Designing a minibinder against MraZ

The binder covers a patch of beta strands and neighboring loops on MraZ, a transcriptional regulator from Coriobacteriia. This surface mixes aromatic and charged side chains with exposed backbone and a small nonpolar spot.

Target sequence: MAEDVNKVVDLNGLYRHKVDAKGRMSLPASFRKVLSTDLVVTRHPDDECLYVFEPDGFNAWVAGVFEDAFGKFDSSNDLHVRLRRKLKSRAVDVSIDAAGRIMLSADQRAAAGIGKDVVVVGNTGYFEVWDAKRYDEQDDEVDLGLLFKKS

Starting binder, a helical protein of 90 residues: SNLEKVEASRAEMEKMIREAVEETIGALRKSEEGPEAWTMEELVMVIENAVQDALVEIGGHSEEVNKAVRKQVEAHKKLIKKIIKEELAK

Predicted structure:
């Protein structure tokens, strides 16, 4: 790669998949082409969905949350230490298996309300896994025109 | 229309399924576990998702296209099982 900076993985598209009885879910082939085999699954802060990161992307996301909220992580601040512990305790390391699937833990599926039908949707630096019904309800509430209107 | 772009004949579906099955079984044969570690239901689900994704790449990622593609692929589940069995027998 010609660039020396850390690259954030860039994932586009929306795919509808099923989760099997053991909690495994196939990744879209286009995502598998750019992702490492080892991934981190964590809960959306409001438990609307699950986030899936590469390990370095997860660490960057955690750091960014502290930067946005506090300016920086402060290891001498007990609240910061406890918050980081909580974020990390919600994360589960997973690997993509030979058939291109990852495991979603029962606890994470329960927290995010994920049934057998899911939406897998790309984002910058990670992808999201949503219960399909929940995704469809919230997607109808958002209008892209808000980004492109002139005031 | 994007819905028209993702309508596939039986022959087109068969080609996509064969490509997905060959790729998946080929990868499993290179793995430590081999394809015998996987149930037919697990293999079918992997192939269904792969074919759905290929069609969505053609027709776009709208909810309408995704729904139509999923329905079309589900209608070919017997063909998917047949092709998986053929590939496993090689």
């Amino acid at each position: 790669m010609a660039e020396d900076v850390n690259k954030v993985v860039d994932l586009n598209g929306l795919y509808r998949h099923k989760v099997d009885a053991k909690g495994r879910m196939s990744l879209p082939a286009s995502f598998r082409k750019v992702l490492s085999t080892d991934l981190v699954v964590t809960r959306h802060p409001d438990d609307e969905c699950l986030y899936v990161f590469e390990p370095d992307g997860f660490n960057a996301w955690v750091a960014g949350v502290f930067e946005d909220a506090f300016g920086k992580f402060d290891s001498s601040n007990d609240l910061h230490v406890r918050l980081r512990r909580k974020l990390k305790s919600r994360a589960v390391d997973v690997s993509i298996d030979a058939a291109g699937r990852i495991m979603l833990s029962a606890d994470q599926r329960a927290a995010a309300g994920i049934g057998k039908d899911v939406v897998v949707v790309g984002n910058t630096g990670y992808f999201e896994v949503w219960d399909a019904k929940r995704y469809d309800e919230q997607d109808d509430e958002v209008d892209l025109g808000l980004l492109f209107k002139k005031s | 229309s994007n819905l028209e772009k993702v309508e596939a004949s039986r022959a087109e579906m068969e080609k996509m399924i064969r490509e997905a099955v060959e790729e998946t079984i080929g990868a499993l044969r290179k793995s430590e576990e081999g394809p015998e570690a996987w149930t037919m239901e697990e293999l079918v689900m992997v192939i269904e998702n792969a074919v759905q994704d290929a069609l969505v790449e053609i027709g776009g990622h709208s909810e309408e296209v995704n729904k139509a593609v999923r329905k079309q692929v589900e209608a070919h589940k017997k063909l998917i099982k047949k092709i998986i069995k053929e590939e496993l027998a090689k």

The binder's third helix lies across target Tyr15, His17 and Lys18, its fourth passes Arg16, and its second reaches Ala98 and Ala99. Each step alters the current lead, the best design so far, and is compared with it. Nothing here is measured: all structures and outcomes are computed predictions.

1. Say we engineer M45W and E57S into the binder: gain, loss, or no real change in binding? Prediction: a large loss, so the starting design stays. Binder Met45 rests against target Lys18 and Asp20, while binder Glu57 hydrogen-bonds to target Tyr15. The variant cannot be placed reliably on the target, so its contacts are unknown. Tryptophan may be too bulky, or serine too short to reach the tyrosine.

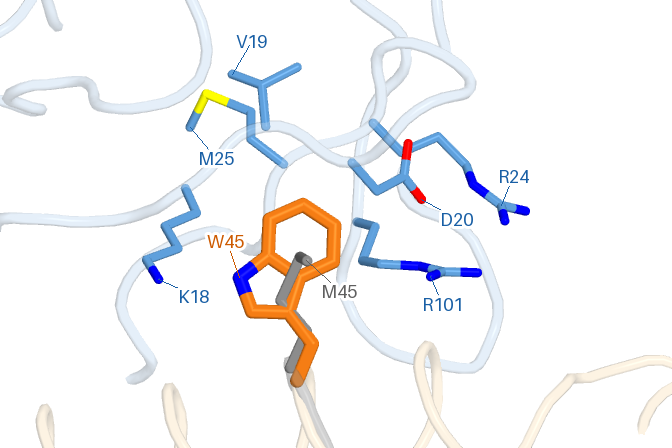
M45W near target Lys18, Asp20 and Arg24, with the old side chain gray, the new one orange and target residues blue. The close-ups each come from a single predicted structure, whose polar contacts are dashed; the text goes by what most predictions agree on, which may be fewer bonds.

2. Does a variant with L28F, N49Q and N66K gain or lose affinity compared with the current lead? Prediction: it loses a great deal and is dropped. In the lead, binder Leu28, Asn49 and Asn66 meet the target's alanine pair, Ser26 and Arg16, respectively. Again no trustworthy bound arrangement emerges. Larger side chains could crowd these sites, and lysine could repel the arginine, but the causes cannot be separated.

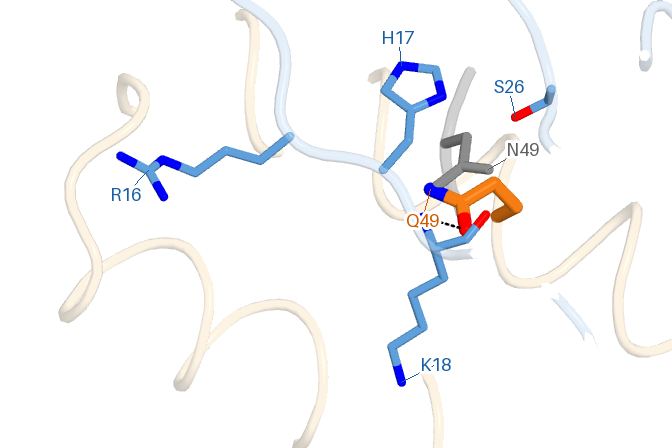
N49Q beside target His17, Lys18 and Ser26.

3. Is W38F a gain-of-affinity substitution? Prediction: yes, affinity improves, and this becomes the current lead. The tryptophan, in a binder loop, touches target Asp97, Ala99 and Arg101; phenylalanine keeps the alanine and arginine. Elsewhere, binder Glu57 gains a hydrogen bond to target Ser30, while binder Glu42 loses its salt bridge to target Arg24. The smaller ring may let the binder settle more comfortably.

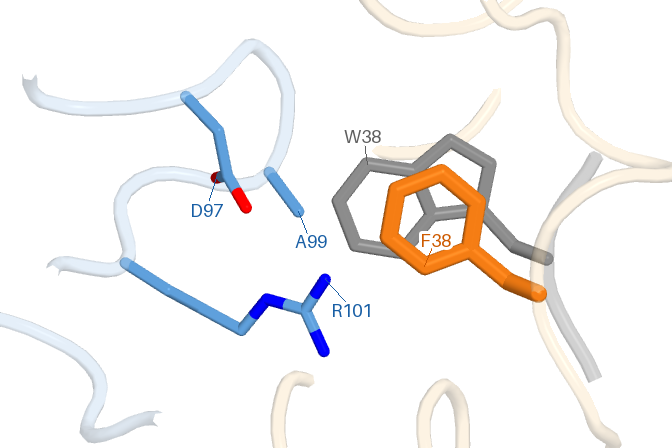
W38F with target Asp97, Ala99 and Arg101.

4. Would N66Y disrupt binding to the target? Prediction: no, binding looks undisturbed, and the lead stays. On the binder's fourth helix, Asn66 leans on target Arg16. Tyrosine preserves that contact, bonds to the arginine's backbone and reaches target Tyr15. However, binder Glu57 loses its bond to target Ser30, so gains and losses may cancel.

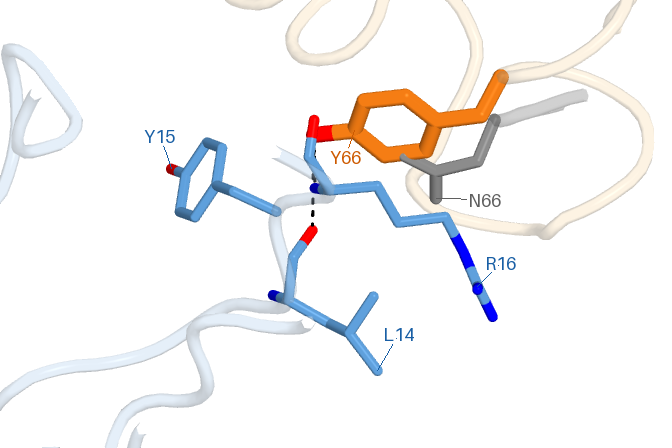
N66Y alongside target Leu14, Tyr15 and Arg16.

5. Say we introduce L28F, V46H and D53Y: gain, loss, or no real change? Prediction: a large loss, and none is kept. Binder Leu28 and Val46 lie against the target's alanine pair and Arg101, respectively, and binder Asp53 hydrogen-bonds to target His17. The variant's position is too uncertain to read contacts from. The new rings may not fit, and tyrosine would probably give up the aspartate's bond.

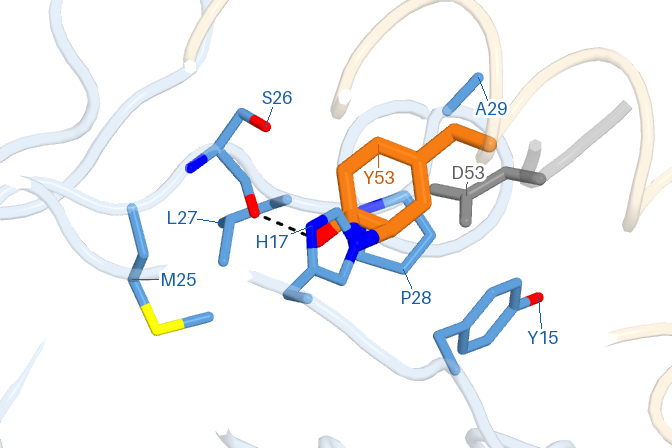
D53Y near target Tyr15, His17 and Pro28.

6. Does the E42T and N66Q variant gain or lose affinity? Prediction: it loses affinity, so the lead holds. Binder Glu42 forms a salt bridge with target Lys22, whereas threonine only grazes target Arg101. Binder Gln66 stays against target Arg16 and adds a hydrogen bond to the backbone of target Leu14, but binder Glu57 lets go of target Ser30. The missing salt bridge is a plausible cause, though this step does not isolate it.

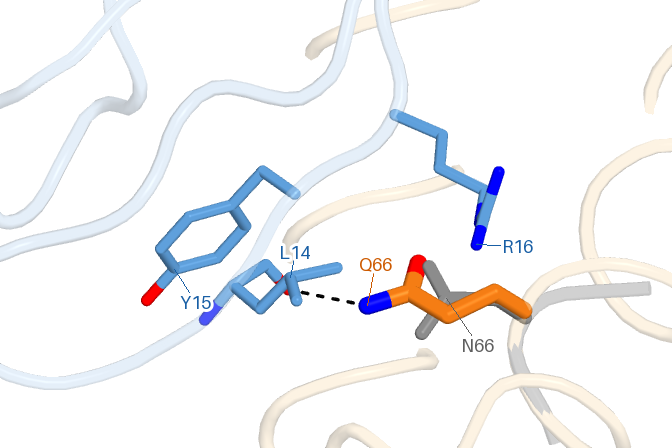
N66Q with target Leu14, Tyr15 and Arg16.

7. Is N66D a change that raises affinity? Prediction: no, affinity is about the same, and the lead keeps its asparagine. Aspartate adds a salt bridge to the existing contact with target Arg16, while binder Glu57 loses its bond to target Ser30. Pairing charges means stripping some water from them, which may also offset the benefit.

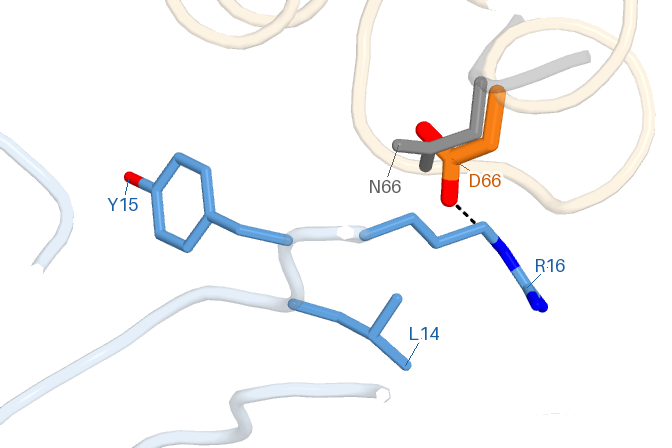
N66D next to target Leu14, Tyr15 and Arg16.

8. Would L28I with H61Y disrupt binding? Prediction: no, the pair enhances it, and both enter the current lead. Binder Ile28 keeps target Ala98 but leaves Ala99. In a binder loop, His61 touches target Gly13 and Tyr15 and bonds to the Leu14 backbone; tyrosine trades that bond for packing along the whole stretch. Broader ring contact may help, as may a new salt bridge from binder Glu42 to target Arg101, but neither change can claim the gain alone.

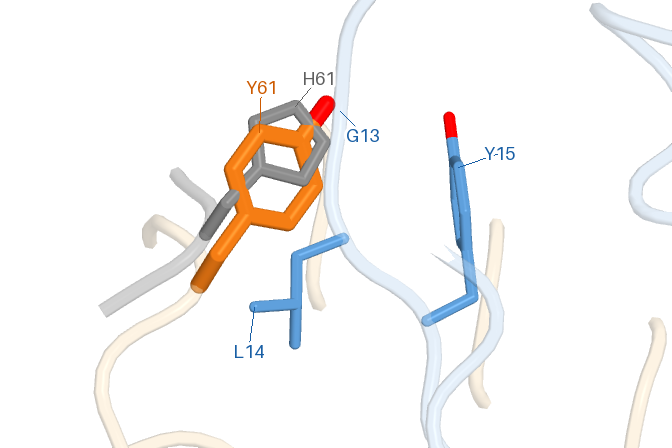
H61Y beside target Gly13, Leu14 and Tyr15.

9. Suppose we make E33R and D53G: gain, loss, or no real change? Prediction: a large loss, leaving the lead in place. Binder loop position 33 exchanges one like-charged neighbor, target Asp97, for another, Arg24. Binder Gly53 loses the hydrogen bond to target His17 and scarcely reaches Tyr15. Glycine also tends to loosen helices, so both contact and shape may suffer.

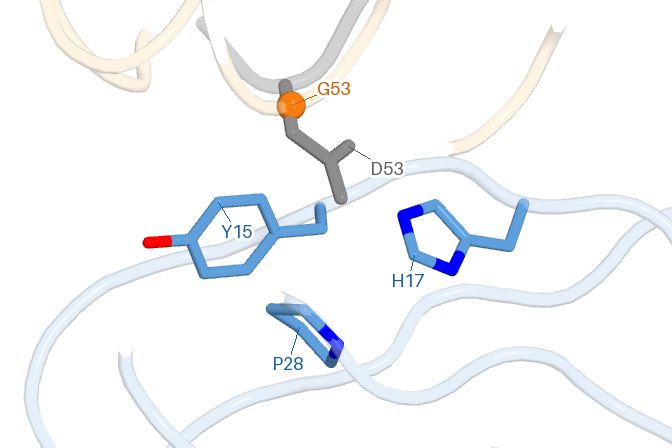
D53G with target Tyr15, His17 and Pro28.

10. Does N66Q by itself gain or lose affinity? Prediction: neither; affinity is conserved, and the change is not adopted. The longer amide retains contact with target Arg16 and bonds to the backbone of target Leu14, to no evident benefit. This points toward E42T as the trouble in step 6, although the lead has changed since.

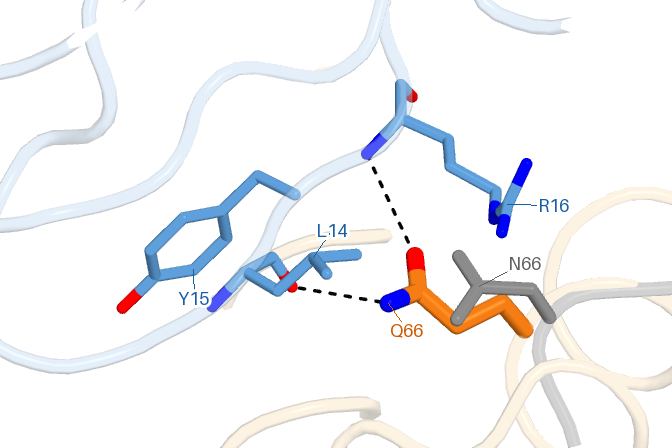
N66Q near target Leu14, Tyr15 and Arg16.

11. Do F38Y, D53L and R70K together improve affinity? Prediction: no, they reduce it sharply and are discarded. Binder Tyr38 keeps the phenylalanine's partners. Binder Lys70 pairs with target Asp117 but approaches the like-charged Lys18, where arginine only brushed target Arg16. Binder Leu53 touches target Tyr15 and Pro28 yet cannot hydrogen-bond to His17, and binder Glu42 loses its bridge to target Arg101. Nonpolar contact seems a poor replacement for these polar links.

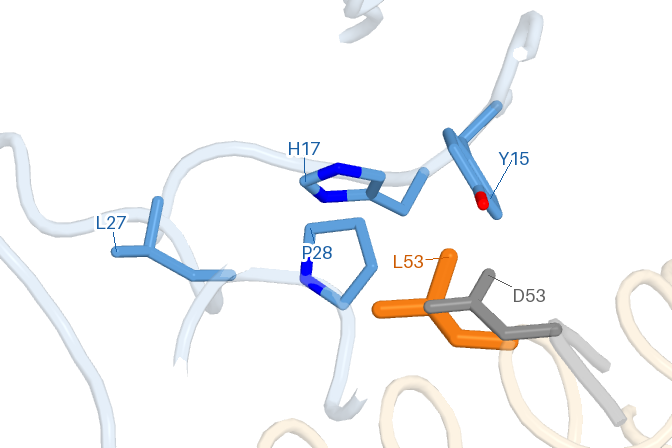
D53L among target Tyr15, His17, Leu27 and Pro28.

12. Would M45L disrupt binding? Prediction: no, binding looks much the same, and the lead retains methionine. On the binder's third helix, either side chain rests against target Lys18 and Asp20. Leucine is similarly sized and nonpolar, which probably explains the tolerance.

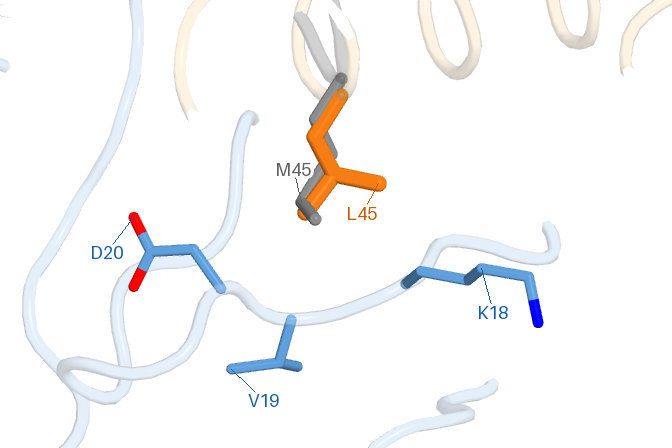
M45L beside target Lys18, Val19 and Asp20.

13. Say we build in F38Y, D53N and R70D: gain, loss, or no real change? Prediction: a loss, so the lead stands. Binder Tyr38 still meets target Ala99 and Arg101, binder Asp70 finds no lasting partner, and binder Glu42 again loses its bridge to that arginine. Binder Asn53 lacks the aspartate's charge but preserves the hydrogen bond to target His17. That may explain why the predicted loss is milder than in step 11, though position 70 differs too.

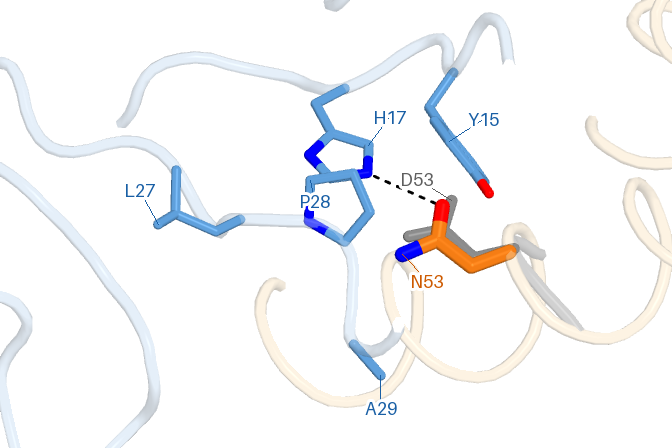
D53N near target Tyr15, His17 and Pro28.

14. Does a variant with M45L, N49M and N66Q gain or lose affinity? Prediction: it gains affinity and becomes the current lead. Binder Leu45 keeps target Lys18 but leaves Asp20; binder Met49 stays against target His17 without the asparagine's bond to Ser26; binder Gln66 bonds to the target's Leu14 backbone. Binder Gln52 and Tyr61 also gain hydrogen bonds, to the target's Arg16 backbone and Tyr15, respectively. Since M45L and N66Q each make little difference alone, N49M is the likely contributor, perhaps by fitting the histidine ring better, though it may need its companions.

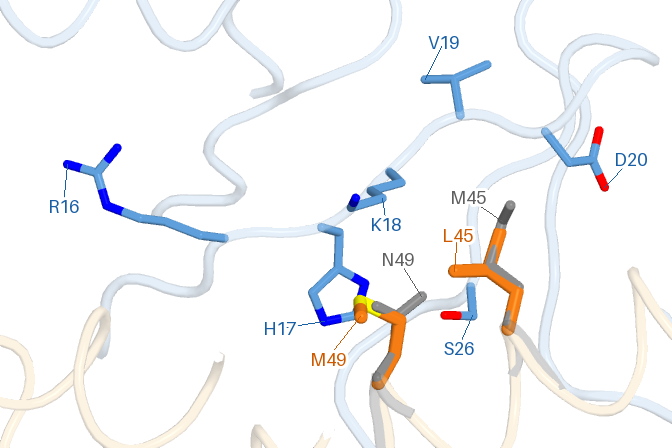
N49M and M45L with target His17, Lys18, Asp20 and Ser26.

15. Is the combination of M49L, D53V and V56T a gain in affinity? Prediction: no, affinity falls steeply, and the lead is unchanged. Binder Leu49 spreads from target His17 to Ser26, Leu27 and Pro28, while binder Thr56 loses the valine's faint touch on target Leu14. Binder Val53 gives up the bond to target His17, and binder Glu57 disengages from target Tyr15 and Ser30. The added packing apparently cannot repay those hydrogen bonds.

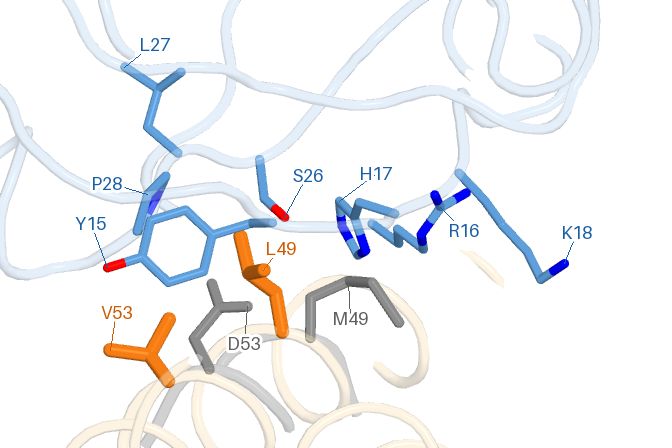
M49L and D53V near target Tyr15, His17, Ser26 and Pro28.

The best design overall comes from step 14. It carries L28I, W38F, M45L, N49M, H61Y and N66Q, and is predicted to bind far better than the start, with a confidently modelled interface.

Final sequence: SNLEKVEASRAEMEKMIREAVEETIGAIRKSEEGPEAFTMEELVLVIEMAVQDALVEIGGYSEEVQKAVRKQVEAHKKLIKKIIKEELAK

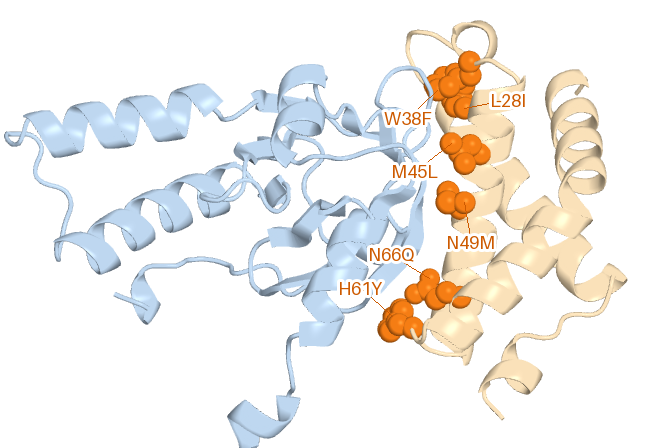
The final complex, with the target pale blue, the binder pale orange and side chains that differ from the start as orange spheres.

What, then, does this target want from a binder? At the center, the predictions favor polar side chains: binder Asp53 bonded to target His17, Glu57 to target Tyr15 and Ser30, and Gln52 to the target's Arg16 backbone. Every variant replacing Asp53 fares worse, although each carries other changes too.

Around that center, they favor moderately sized nonpolar residues at binder positions 28, 45, 46 and 49, with methionine at 49, and a glutamate at 42 facing target Lys22 and Arg101. The binder's loops supply rings: phenylalanine is preferred to tryptophan at 38, and tyrosine at 61 is favored together with Ile28. Binder position 66 tolerates tyrosine, aspartate or glutamine, showing that an extra bond need not raise predicted affinity.

The predictions argue against trading the central hydrogen bonds for nonpolar packing and, more tentatively because those changes come in groups, against bulky rings at binder positions 28, 45, 46 and 53.